The target is a PIN domain-containing protein from Sorangium cellulosum.

Target sequence: MPPPLRGAAERQAVSEQQLDTHCWLWLVADPERIRRDVVEMLVAEGTDVYISAATAWEIVIKHALGELSLPIPPAEYIPSRMAALGHLSLPIEQRHSLQVAGLPPHHKDPLDRTLVAQAQGDRSSRCFVRTRTSHHELA

Starting nanobody, numbered sequentially along the chain: EVQLVESGGGLVQTGGSLRLSCTASGSISRFLEMGWYRQVPGTQYELVAGIFLSGILIYEDSVKGRFTISRDNAKNTLYLQMNSLKPEDTGMYYCAGFDSGTFKWSWGQGTQVTVSS

Structure prediction before any mutation:
């Protein structure tokens, strides 16, 4: 029997595509559903966790399309859970948008391309851009 | 699918107390997040209090210090202790949880809380 928390649909939800949609929701509650390399980045106690503005934007879009349910509007849900979990926002800077030009053309979704550009150099797929242990880390 | 049933609502005077209960038909340890949400007619739902599986708590600013969320895993029950109630706390109170097995939010039917002046 498969474990109650690890059905085939849940394993597919941890795929790179599904991580962008639900990665943050799983981060705190059940890290086993998140890719192992992402979880390893989160294990360090001194690590600051950043959530990209592009991730928040994707959540808003999916919620509006009926593809993601939330108990309250995303504009209330996202900030309240970030505050409770000590997660920080990571803005999209112009340099991130310009870096999209270097990505392969088969990545057509602008939000997806922005997340990839921000995530280059990190172990995170698309829900984290950066971990750091001090204010000397790169943004 | 785990069902949630609220109880404990009622009519109470300003300054009074109520304890809401939310009993689950199965183990509440499968919920990654649980909470109490309220709706005043003509408004959207708002979070009142939440609890993550990790034990981290969230409270709406207007209830902080007056309300206490807790859970009892052995009884599969989520509680909301409401003290120093005010008329603005009047509304329908819902228990809700994010079910890790279905990847969806489950909602109870609600229990009415009315605070009279």
């Amino acid at each position: 029997m498969p474990p109650p928390l690890r059905g085939a649909a849940e394993r597919q939800a941890v795929s790179e595509q599904q991580l962008d949609t639900h990665c943050w929701l799983w981060l705190v509650a059940d890290p086993e559903r998140i890719r192992r390399d992402v979880v390893e980045m989160l294990v360090a106690e001194g690590t600051d966790v950043y959530i990209s503005a592009a991730t928040a934007w994707e959540i808003v879009i999916k919620h509006a399309l009926g593809e993601l349910s939330l108990p309250i509007p995303p504009a209330e849900y996202i900030p309240s859970r970030m505050a409770a979990l000590g997660h920080l926002s990571l803005p999209i800077e112009q340099r991130h948008s310009l870096q999209v030009a270097g990505l392969p053309p088969h990545h057509k979704d602008p939000l997806d391309r922005t997340l990839v550009a921000q995530a280059q150099g990190d172990r995170s797929s698309r829900c984290f851009v950066r971990t750091r242990t001090s204010h000397h880390e790169l943004a | 699918e785990v069902q949630l049933v609220e109880s404990g609502g009622g009519l109470v005077q300003t300054g009074g107390s109520l304890r809401l209960s939310c009993t689950a038909s199965g183990s509440i340890s499968r919920f990654l997040e649980m909470g109490w949400y309220r709706q005043v007619p003509g408004t959207q739902y708002e979070l009142v209090a939440g609890i993550f599986l990790s034990g981290i708590l969230i409270y709406e600013d207007s209830v902080k210090g007056r309300f206490t969320i807790s859970r009892d895993n052995a009884k599969n029950t989520l509680y909301l202790q409401m003290n120093s109630l005010k008329p603005e706390d009047t509304g329908m109170y819902y228990c809700a949880g994010f079910d890790s097995g279905t990847f969806k939010w489950s909602w109870g039917q609600g229990t009415q809380v009315t605070v009279s002046s």

Every structure and binding outcome here is computed, and none is measured.

## Mutant 1

The first swaps are p.Leu32Thr/p.Ser100Val. In the starting design, our initial reference, Leu32 in CDR1 rests against target Trp26 and Ala29, and Ser100 in CDR3 against Trp26. Predicted affinity falls, and no reliable complex emerges. Threonine offers less nonpolar surface than leucine, but either swap could be responsible.

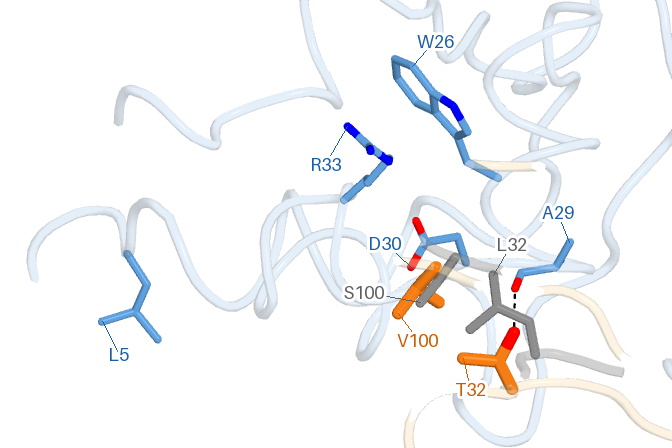
Binder p.Leu32Thr/p.Ser100Val near target Trp26 and Ala29, with old side chains gray, new ones orange and target residues blue. Dashes in these pictures mark polar contacts in a single prediction; a bond that most other predictions lack is treated as absent in the text.

## Mutant 2

In CDR2, p.Ile58Trp replaces a side chain lying against target Arg81 and Ala84. The result is lower predicted affinity and an uncertain binding mode. Tryptophan's double ring may be too bulky beside this helix.

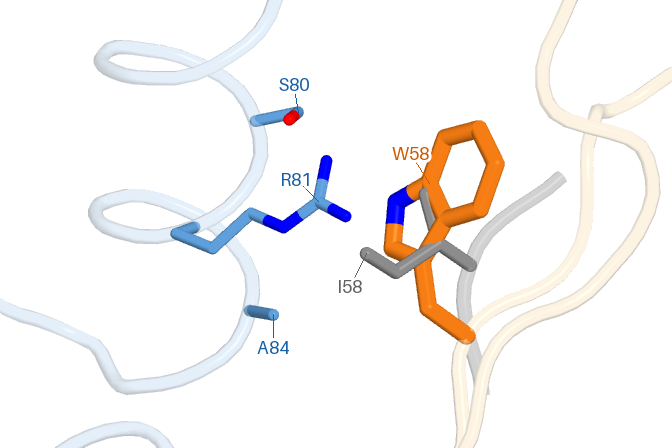
Binder p.Ile58Trp beside target Ser80, Arg81 and Ala84.

## Mutant 3

Glu33 in CDR1 hydrogen-bonds to target Tyr77 and forms a salt bridge with Arg81. With p.Glu33Asp, predicted affinity drops, and the binder cannot be placed reliably. Aspartate keeps the charge but is one methylene shorter, so it probably struggles to reach these partners.

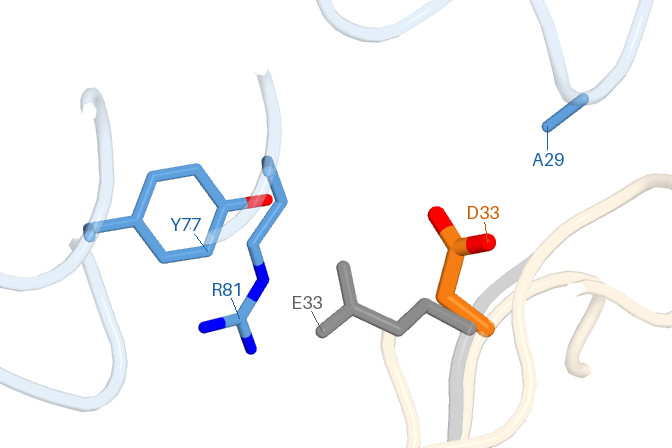
Binder p.Glu33Asp, overlaid on the earlier pose, with target Tyr77 and Arg81.

## Mutant 4

The pair p.Leu32Tyr/p.Leu53Ile alters Leu32, which contacts target Trp26 and Ala29, and CDR2's Leu53, which grazes Ala29. Predicted affinity falls, leaving no dependable pose. A large ring at 32 or different branching at 53 might disturb the fit, but the effects cannot be separated.

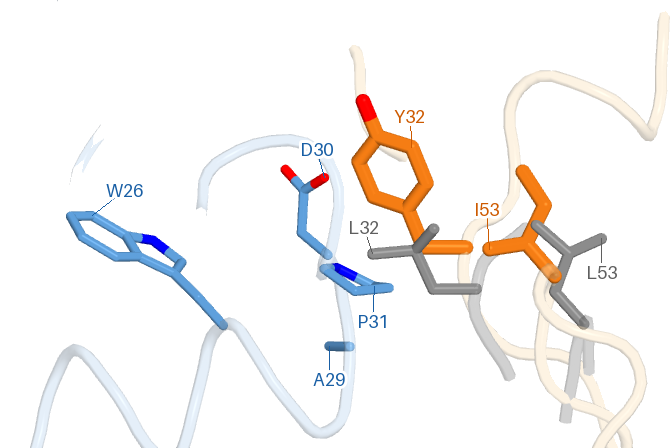
Binder p.Leu32Tyr/p.Leu53Ile near target Trp26, Ala29 and Pro31.

## Mutant 5

Next, p.Leu53Arg/p.Ser54Asn changes CDR2 residues that only brush target Ala29 and Val28, respectively. This lowers predicted affinity, and the docking is unresolved. Those small nonpolar target residues may be poor neighbours for larger polar side chains.

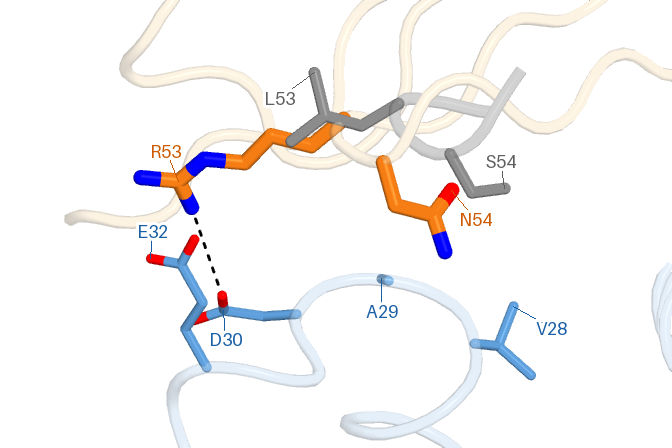
Binder p.Leu53Arg/p.Ser54Asn near target Val28 and Ala29.

## Mutant 6

Two aromatic rings go in p.Phe52Leu/p.Phe103Met. Phe52 in CDR2 packs against target Arg81 and Leu85, and Phe103 in CDR3 against His22 and Trp26. Predicted affinity rises, making this the reference. Leu52 keeps the Leu85 contact, while Met103 only skims target Arg33 and Ser69. Contacts are lost, so they do not explain the gain, and neither swap can be credited alone.

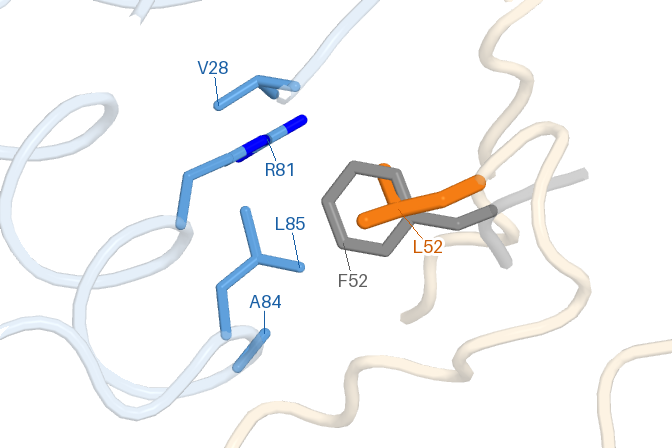
Binder p.Phe52Leu among target Val28, Arg81, Ala84 and Leu85.

## Mutant 7

In the new reference, Leu32 meets target Ala29 and Asp30, and Ile58 still meets Arg81 and Ala84. Under p.Leu32Ile/p.Ile58Met, predicted affinity falls sharply, with no credible pose. Both swaps stay hydrophobic, suggesting that shape matters at one or both positions.

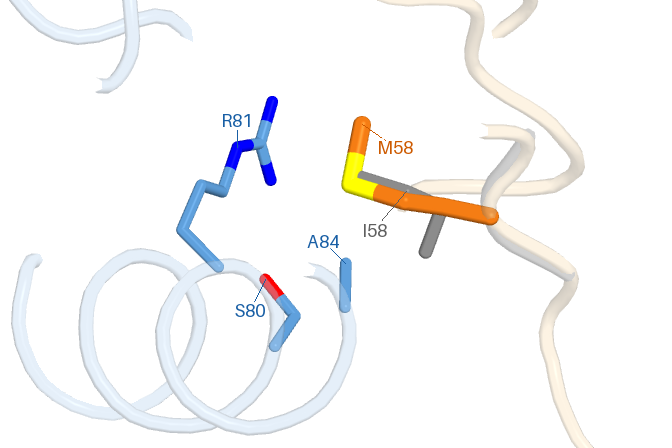
Binder p.Ile58Met beside target Ser80, Arg81 and Ala84.

## Mutant 8

The swaps p.Glu33Asp/p.Ile56Met shorten the partner of target Tyr77 and Arg81 and replace a CDR2 residue resting on Ala84. A steep drop in predicted affinity follows, without a settled complex. Asp33 was unfavourable alone, so its short reach is the likely problem, though Met56 may contribute.

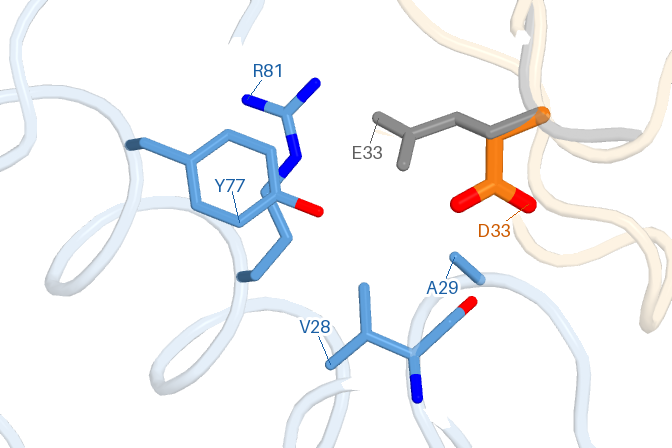
Binder p.Glu33Asp, overlaid on the earlier pose, with target Ala29, Tyr77 and Arg81.

## Mutant 9

The single swap p.Leu53Pro changes a residue that now has no consistent target contact. Predicted affinity rises greatly, and this mutant becomes the reference. Pro53 nestles against target Ala29 and Pro31, while binder Phe98 loses its packing on Ala29. Proline's compact ring probably suits this nonpolar patch, and its restricted backbone may steady CDR2.

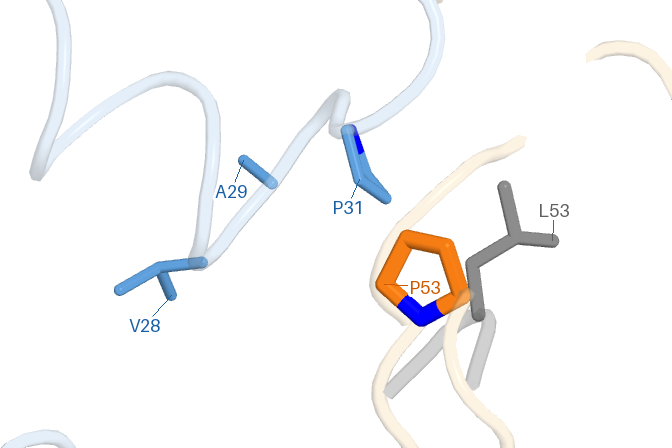
Binder p.Leu53Pro with target Val28, Ala29 and Pro31.

## Mutant 10

With p.Ile56Ala/p.Phe98Leu, both side chains shrink. Ile56 currently leans on target Leu85, and Phe98 in CDR3 just grazes Ser69. Up goes predicted affinity, and both swaps join the reference. Ala56 lightly touches target Ala84 and Leu85, and Leu98 brushes Ala29. Elsewhere, binder Glu33 gains packing on Ala29 and Tyr77, and Leu52 on Val28. Trimming one or both residues may let these neighbours settle closer.

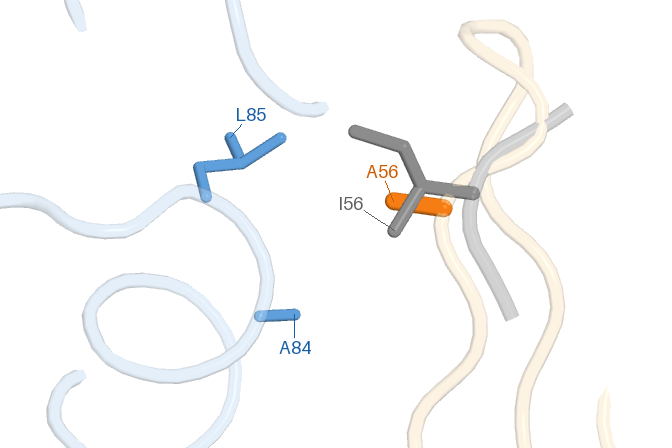
Binder p.Ile56Ala beside target Ala84 and Leu85.

## Mutant 11

The pair p.Leu52Ser/p.Trp105Ile changes two well-connected residues. Leu52 contacts target Val28, Arg81 and Leu85. Trp105 in CDR3 lies along target Ser69, Leu70 and Pro71, with backbone-mediated hydrogen bonding to Ser69. Predicted affinity plunges, and no trustworthy pose remains. Serine gives up hydrophobic packing and isoleucine lacks tryptophan's broad face, so either loss could matter.

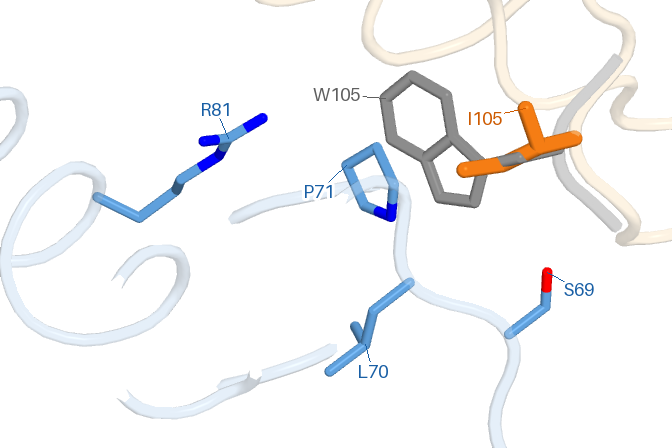
Binder p.Trp105Ile, overlaid on the earlier pose, with target Ser69, Leu70 and Pro71.

## Mutant 12

Alone, p.Trp105Lys replaces the ring covering target Ser69 through Pro71 with a flexible, charged chain. The fall in predicted affinity is large. The binder adopts another pose, in which Lys105 has no lasting target contact. This suggests that tryptophan anchors the binder on that loop.

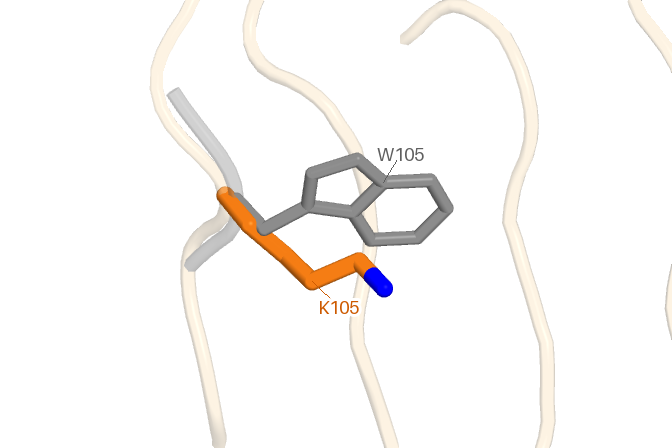
Binder p.Trp105Lys, with the old binder overlaid on the new pose and no target residue near enough to draw.

## Mutant 13

Lys104 in CDR3 rests against target Ser69, and p.Lys104Arg preserves its positive charge. Predicted affinity holds about level, so the reference stays. Arg104 makes the same contact, apparently gaining nothing from its larger charged group.

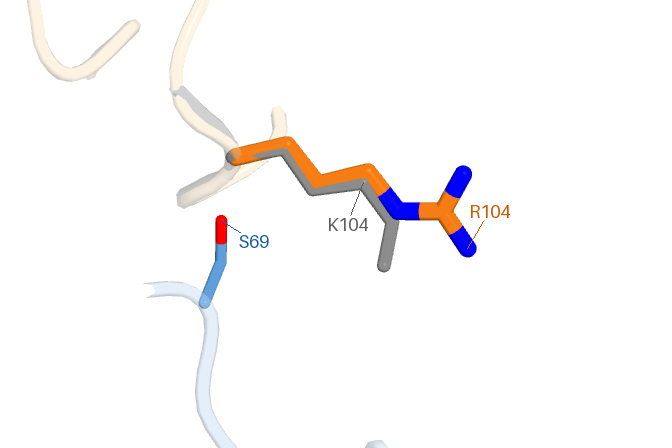
Binder p.Lys104Arg next to target Ser69.

## Mutant 14

The swap p.Ile58Tyr puts a phenol where isoleucine meets target Arg81 and Ala84. There is little change in predicted affinity, and the reference keeps Ile58. Tyr58 retains both contacts and hydrogen-bonds to Arg81. Binder Ala56 gains packing on Ala84, but Leu52 loses it on Arg81, so gains and losses may cancel. A single ring seems to fit, although tryptophan was tried in a different background.

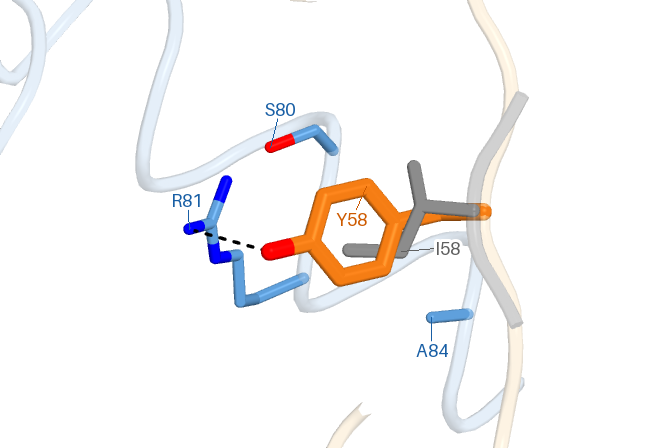
Binder p.Ile58Tyr beside target Ser80, Arg81 and Ala84.

## Mutant 15

In p.Met103Thr/p.Lys104Asn, the outgoing methionine skims target Ser69 and the lysine packs against it. Predicted affinity is essentially unchanged, and neither swap is kept. Both new residues merely brush Ser69, and binder Glu33 loses its packing on Ala29. These CDR3 positions appear to contribute little in this pose.

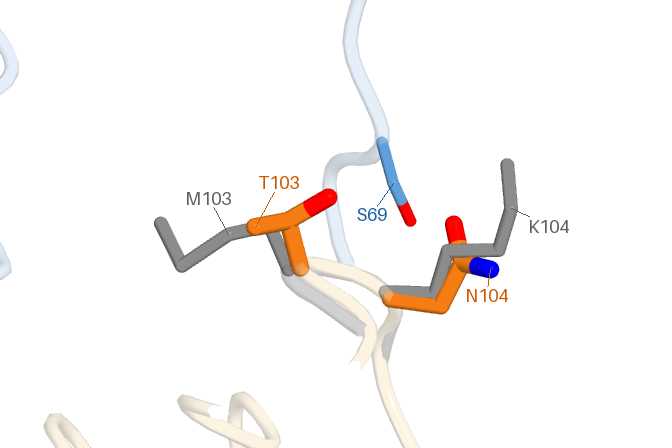
Binder p.Met103Thr/p.Lys104Asn near target Ser69.

## What the target asks of a binder

The best design is mutant 10, carrying p.Phe52Leu/p.Leu53Pro/p.Ile56Ala/p.Phe98Leu/p.Phe103Met. Its predicted affinity is far above the starting design's, and its interface is modelled with confidence.

Final sequence: EVQLVESGGGLVQTGGSLRLSCTASGSISRFLEMGWYRQVPGTQYELVAGILPSGALIYEDSVKGRFTISRDNAKNTLYLQMNSLKPEDTGMYYCAGLDSGTMKWSWGQGTQVTVSS

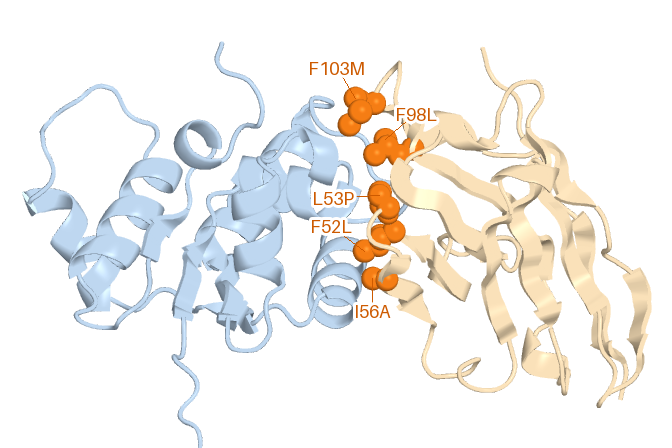
The final complex, with the target pale blue, the binder pale orange and side chains that differ from the start as orange spheres.

The predictions favor two anchors on the binder: a glutamate at 33, long enough to reach target Tyr77 and Arg81, and a tryptophan at 105, spread over the Ser69 to Pro71 loop. Framework Tyr37 and Trp107, never varied, also pack on target Pro71, and Tyr37 hydrogen-bonds to Arg81.

Around these, the predictions favor compact nonpolar side chains. Proline at 53, against target Ala29 and Pro31, has the clearest support. Leucine at 52 covers target Val28, Arg81 and Leu85, and isoleucine or tyrosine at 58 suits Arg81 and Ala84. Leucine at 32 is worth keeping, though it was only replaced alongside other swaps. Likewise, alanine at 56 and leucine at 98 are supported only as a pair. Positions 103 and 104 tolerate some variety.

For predicted affinity, avoid shortening Glu33, replacing Trp105 or putting tryptophan at 58, and be wary of polar residues facing the target's nonpolar Val28 and Ala29.